# Mutational analysis of an antibody Fv designed against a YopX domain protein

The target was a YopX protein domain-containing protein from Bacteroidota.

Target sequence: MVRFTHLGTWGNPYSYRLEQNKSQITATYSKTDGLGGYQAGKRIEQGSKKMNLEKWNAVIEKMNSIDFWNIGTHDENIILDGEEWIFEALIDGRYHFITRNSPDHYDGKDFAELCDLVVHVYNE

Starting Fv, numbered sequentially along each chain: VH: EVQLVESGGGLVQPGGSLRLSCAASEIIFSRYGFRWVRQAPGKGLEWVSDILRSGLTLYADSVKGRFSISRDNSKNTMYLQMSDLRAEDTAVYYCARRDVFPPPLLNVWGQGTTVTVSS VL: DIQMTQSPASLSASVGDRVTISCQASQDIDVNVNWYQHKPGRAPKLLIFDSSNLATGVPSRFSGSGSGTHFTLTISSLQPEDIATYYCLQKFGTSLTFGGGTKVEIK

All structures and effects on binding described here were predicted computationally, not measured in a laboratory.

## Trial 1

The mutations were heavy Leu52Met/light Asp30Ser. The leucine lay against target Asp116 and His120, while the aspartate contacted target Lys50 and hydrogen-bonded to its backbone. The modelled interface deteriorated, so the starting design remained the template, the best design so far.

Both replacements preserved these contacts, and the methionine also reached target Leu117. The contacts therefore did not explain the decline.

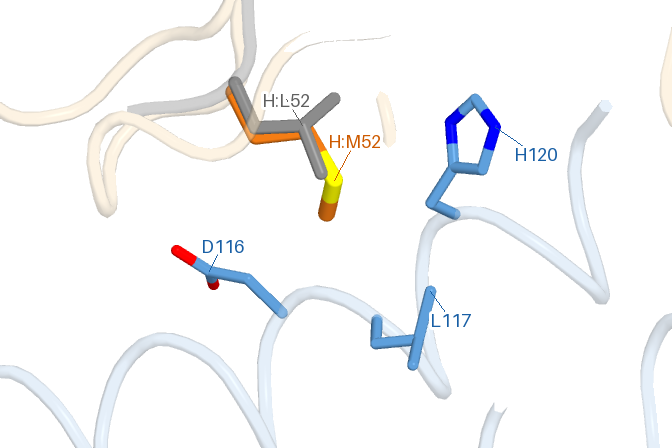
Heavy Leu52Met near target Asp116, Leu117 and His120, with the old side chain gray, the new one orange and target residues blue. Dashes in these pictures mark polar contacts in a single prediction; only those that persist from model to model count as bonds in the text.

## Trial 2

Heavy Val100Pro/light Thr94Leu replaced a valine that grazed target Tyr14, Tyr16 and Val119 and a threonine that grazed target Glu54 and Lys55. The modelled interface improved, and both mutations entered the template.

The proline made no lasting target contact, whereas the leucine settled against target Glu54 and Lys55. Leucine may have covered the aliphatic parts of these helical residues, and proline may have stiffened CDR-H3, but their contributions were not separated.

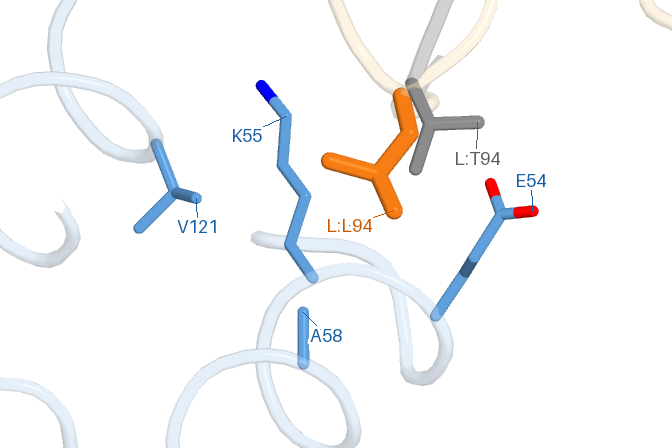
Light Thr94Leu with target Glu54, Lys55, Ala58 and Val121.

## Trial 3

In heavy Leu58Tyr/light Asp50Thr, the original leucine rested against target His120 and the aspartate formed a salt bridge with target Lys49. The modelled interface deteriorated sharply, and the pair was discarded.

Tyrosine maintained the histidine contact, but threonine only brushed the lysine. Loss of the salt bridge was the likelier cause, although a penalty from the bulkier tyrosine could not be excluded.

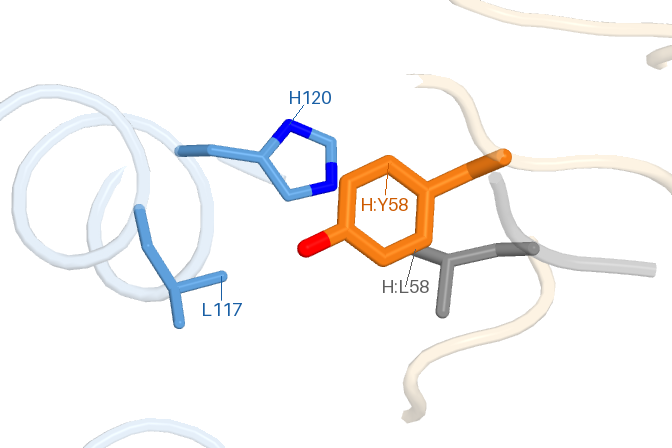
Heavy Leu58Tyr with target Leu117 and His120.

## Trial 4

Heavy Arg35His/light Asn34Lys altered two neighbors of target Glu124: the arginine formed a salt bridge with it, and the asparagine touched it lightly. The template was retained because the modelled interface deteriorated.

Histidine lost steady contact with the target, while the lysine took up a salt bridge to the same glutamate. A charge supplied from the light chain may have been an inadequate substitute once heavy position 35 held a shorter, largely neutral residue.

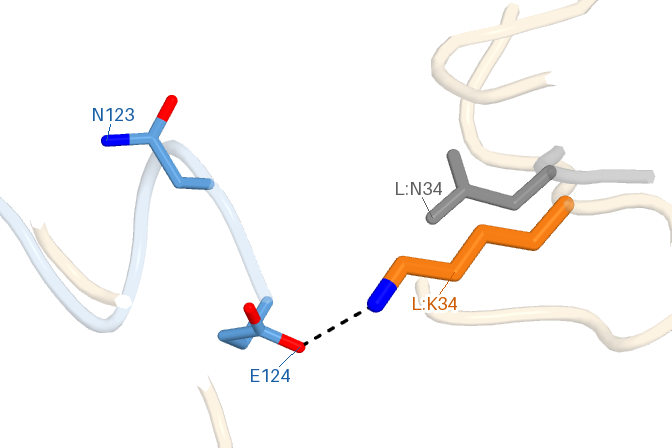
Light Asn34Lys with target Asn123 and Glu124.

## Trial 5

Heavy Arg35Lys/light Leu89Gln replaced the same bridging arginine and a leucine in marginal contact with target Glu124. The modelled interface was essentially unchanged, and neither mutation was kept.

Lysine preserved the salt bridge, glutamine made no steady contact, and heavy Asp50 came close to the like-charged target Glu124. Together with trial 4, this suggested that either long, positive side chain could serve at heavy position 35.

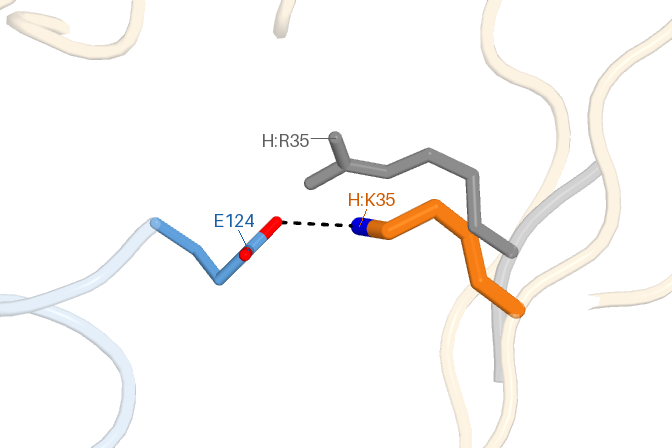
Heavy Arg35Lys with target Glu124.

## Trial 6

Heavy Asp50Thr/Pro102Asp changed an aspartate at the edge of target His120 and a proline nestled against target Tyr14 and Tyr29. With this pair the modelled interface deteriorated, leaving the template as it was.

Threonine remained peripheral, the new aspartate lost the tyrosine contacts, and heavy Leu56 parted from target Leu117. Salt bridges gained elsewhere did not compensate. The aromatic patch probably suited a nonpolar ring better than a carboxylate, though the mutation at heavy position 50 may also have contributed.

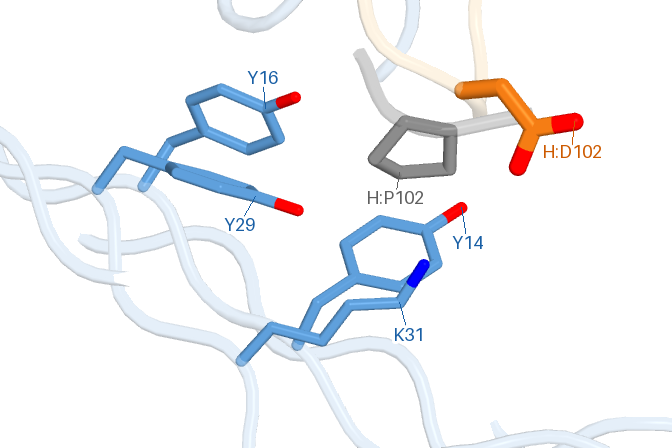
Heavy Pro102Asp with target Tyr14, Tyr16, Tyr29 and Lys31.

## Trial 7

Both residues replaced in light Val31Gln/Asp50Trp engaged target Lys49, the valine through packing and the aspartate through a salt bridge. A large deterioration of the modelled interface followed, and the mutations were dropped.

Tryptophan lay against the lysine, but glutamine did not, and light Asp30 and Asn32 also lost their contacts with it. As in trial 3, a large decline accompanied removal of light Asp50, suggesting that packing could not replace charge pairing here.

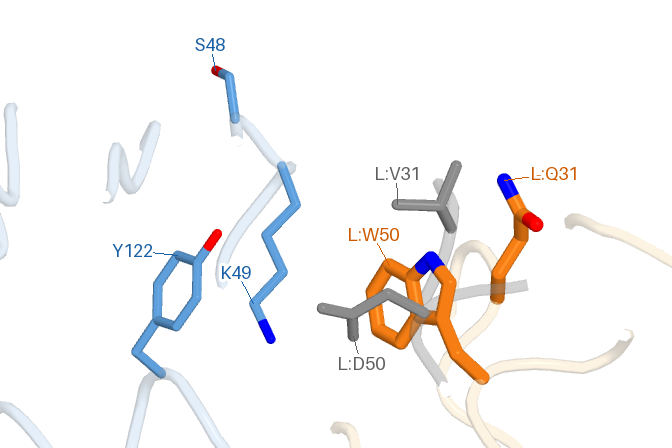
Light Val31Gln/Asp50Trp with target Ser48, Lys49 and Tyr122.

## Trial 8

The mutations were heavy Ser54Ala/light Gly93Ser. The serine contacted target Glu113 and made a backbone hydrogen bond to target Asp116; the glycine skimmed target Asn52, Glu54, Lys55 and Glu124. This variant improved the modelled interface and became the template.

Alanine kept the former contacts and added target Ala112, while light Ser93 remained loosely engaged. A methyl group plausibly suited this helix surface, where the hydrogen bond required no hydroxyl, but neither mutation was tested alone.

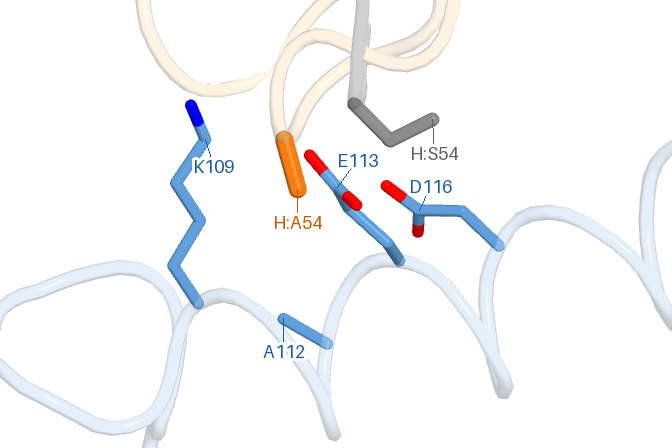
Heavy Ser54Ala with target Lys109, Ala112, Glu113 and Asp116.

## Trial 9

Heavy Arg53Pro/light Ser95Gln replaced an arginine that leaned on target Trp85 and formed a salt bridge with target Asp116, along with a serine lacking steady target contact. The modelled interface improved, and both mutations were carried forward.

Proline sat against target Asp116, and glutamine stayed unengaged. Heavy Arg31 gained a salt bridge to target Glu83 and heavy Arg98 a hydrogen bond to target His120, while heavy Pro102 lost a backbone hydrogen bond to target Lys31. Proline may have favored a CDR-H2 shape that seated neighboring loops better, although an indirect effect of glutamine remained possible.

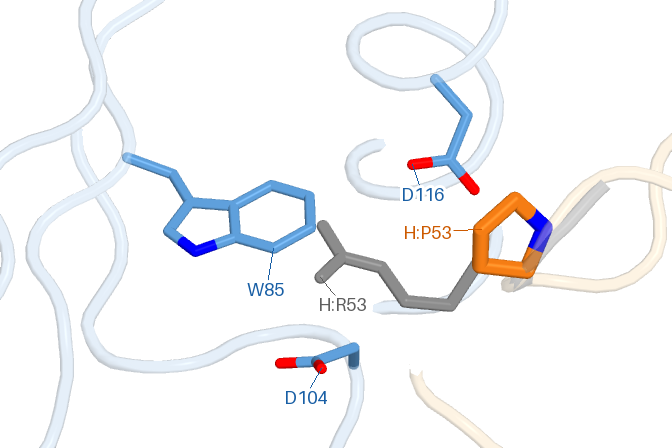
Heavy Arg53Pro with target Trp85, Asp104 and Asp116.

## Trial 10

In heavy Arg31Lys/Phe34Tyr, the original arginine paired with target Glu83, and the phenylalanine had no persistent target contact. The modelled interface held level, so the template stood.

Lysine bridged to both target Glu83 and Asp104, and tyrosine stayed out of contact. This acidic patch appeared to accept either positive residue, with no evident benefit from the added pairing.

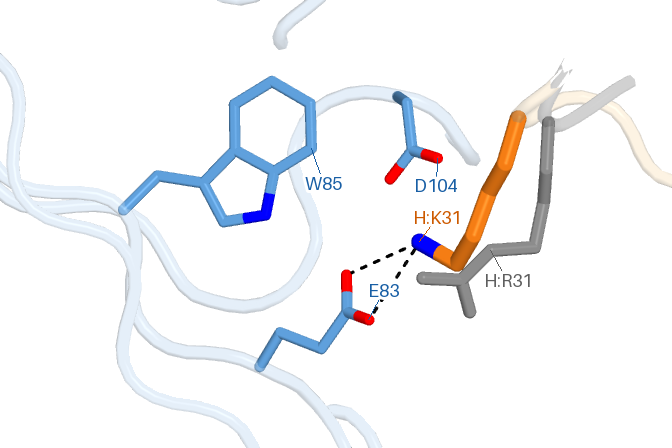
Heavy Arg31Lys with target Glu83, Trp85 and Asp104.

## Trial 11

Heavy Asp50Ile/light Ser93Thr changed the aspartate bordering target His120 and a serine that, in the current template, hydrogen-bonded to target Glu54. The modelled interface deteriorated, and the pair was set aside.

Isoleucine grazed target Glu124, threonine exchanged the hydrogen bond for packing against target Asn52, and heavy Arg98 lost its hydrogen bond to target His120. These polar losses may explain the result. Heavy Asp50 was also replaced in trial 6, hinting at a supporting role that neither trial isolated.

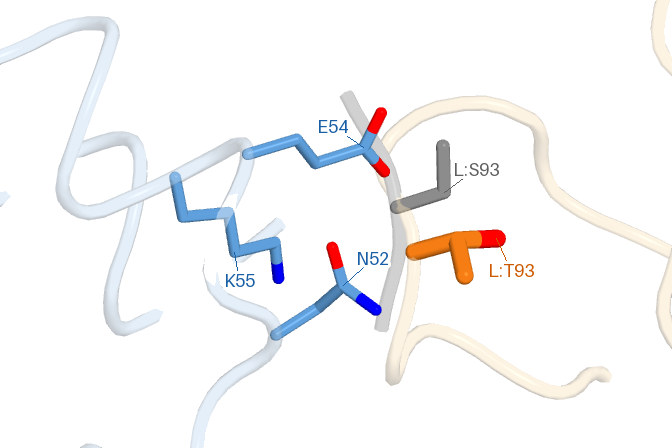
Light Ser93Thr with target Asn52, Glu54 and Lys55.

## Trial 12

Heavy Thr57Ala/Leu106Lys involved a threonine without steady target contact and a leucine just reaching target Glu124. No appreciable change in the modelled interface resulted, and the template was kept.

Neither new residue engaged the target. Among other shifts, heavy Arg98 gained a salt bridge to target Glu124 while heavy Pro102 left target Tyr14, so gains and losses may have balanced.

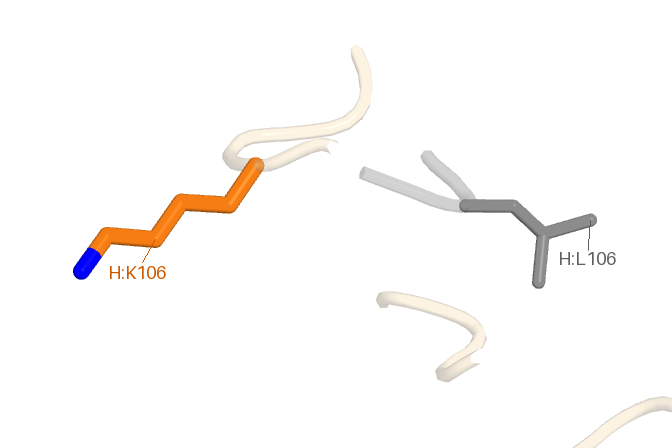
Heavy Leu106Lys, with the old binder overlaid on the new pose and no target residue near enough to draw.

## Trial 13

Light Leu89Gly/Phe92Tyr replaced the leucine at the fringe of target Glu124 and a phenylalanine lying across target Lys50, Met51 and Asn52. The modelled interface stayed about the same, and the mutations were not adopted.

Glycine made no steady contact, while tyrosine still covered target Met51 and Asn52. Retaining an aromatic ring probably preserved most of the useful packing.

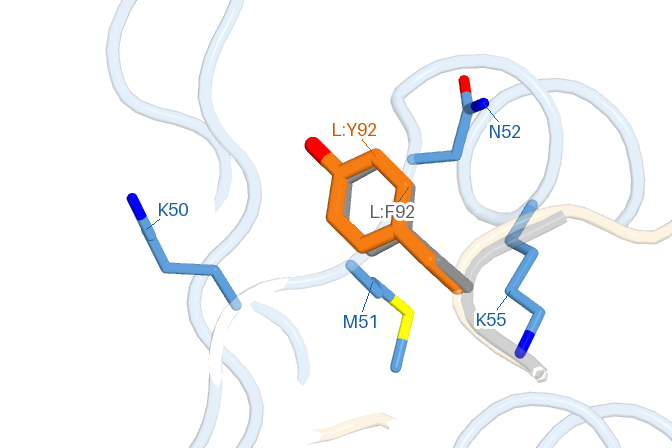
Light Phe92Tyr with target Lys50, Met51, Asn52 and Lys55.

## Trial 14

The mutations were heavy Pro104Ile/light Asp30Gly. The proline contacted target Asn123; the aspartate lay against target Lys49 and Lys50 and hydrogen-bonded to the latter's backbone. The modelled interface changed little, and the template was retained.

Isoleucine kept the asparagine contact. Glycine only brushed target Lys50, but light Phe92 gained a backbone hydrogen bond to target Asn52. The contacts of light Asp30 thus seemed dispensable or readily offset.

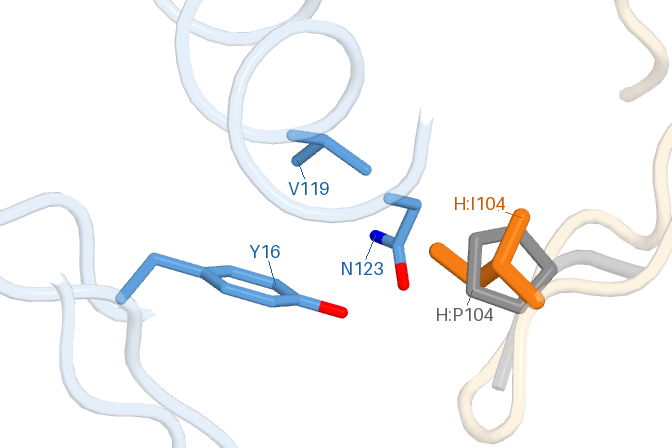
Heavy Pro104Ile with target Tyr16, Val119 and Asn123.

## Trial 15

Heavy Leu106Asp/light Asn34Lys replaced two residues in slight contact with target Glu124. The modelled interface neither improved nor deteriorated appreciably, and the pair was not kept.

Lysine formed a salt bridge with the glutamate, while aspartate placed a like charge nearby, so attraction and repulsion may have cancelled. Alternatively, this bridge may have added little, consistent with trial 4.

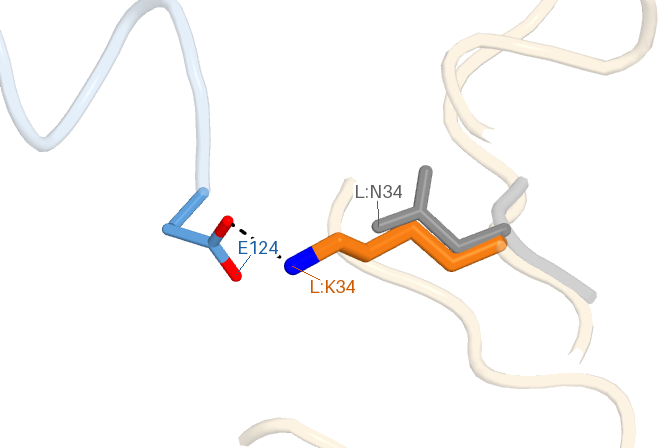
Light Asn34Lys with target Glu124.

## Final design and target preferences

The best design was the template from trial 9, carrying heavy Arg53Pro/Ser54Ala/Val100Pro and light Gly93Ser/Thr94Leu/Ser95Gln. Its modelled interface was greatly improved over the start and was predicted with confidence.

Final sequence: VH: EVQLVESGGGLVQPGGSLRLSCAASEIIFSRYGFRWVRQAPGKGLEWVSDILPAGLTLYADSVKGRFSISRDNSKNTMYLQMSDLRAEDTAVYYCARRDPFPPPLLNVWGQGTTVTVSS VL: DIQMTQSPASLSASVGDRVTISCQASQDIDVNVNWYQHKPGRAPKLLIFDSSNLATGVPSRFSGSGSGTHFTLTISSLQPEDIATYYCLQKFSLQLTFGGGTKVEIK

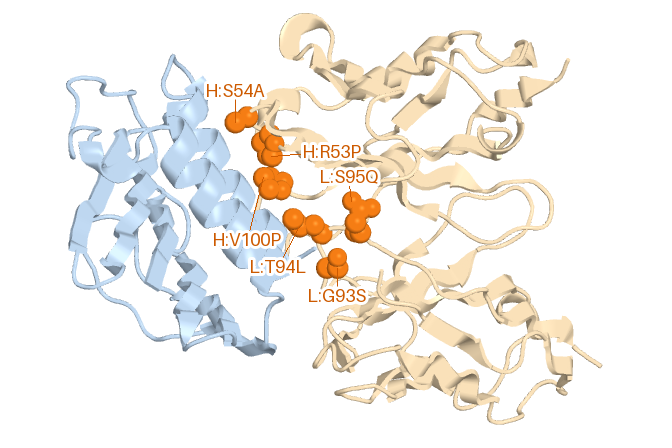
The final complex, with the target pale blue, the binder pale orange and side chains differing from the start shown as orange spheres.

Because mutations came in pairs, preferences at single positions remained inferences. The predictions most clearly favored an acid at light position 50, facing target Lys49. They also favored a long, positive side chain at heavy position 35, facing target Glu124, and accepted arginine or lysine at heavy position 31, near target Glu83.

Around these charges, the predictions favored compact proline and alanine at heavy positions 53 and 54, flanked by leucines along the target helix from Ala112 to His120. Proline suited heavy position 102, against target Tyr14 and Tyr29, and possibly heavy position 100 as a loop constraint. Along target Met51 to Lys55, the favored light chain offered an aromatic ring at position 92, a hydrogen-bonding serine at 93 and leucine at 94.

The predictions disfavored variants that removed Asp50 from either chain, put histidine at heavy position 35 or placed an acid against the tyrosine patch. New contacts elsewhere did not make up for those changes.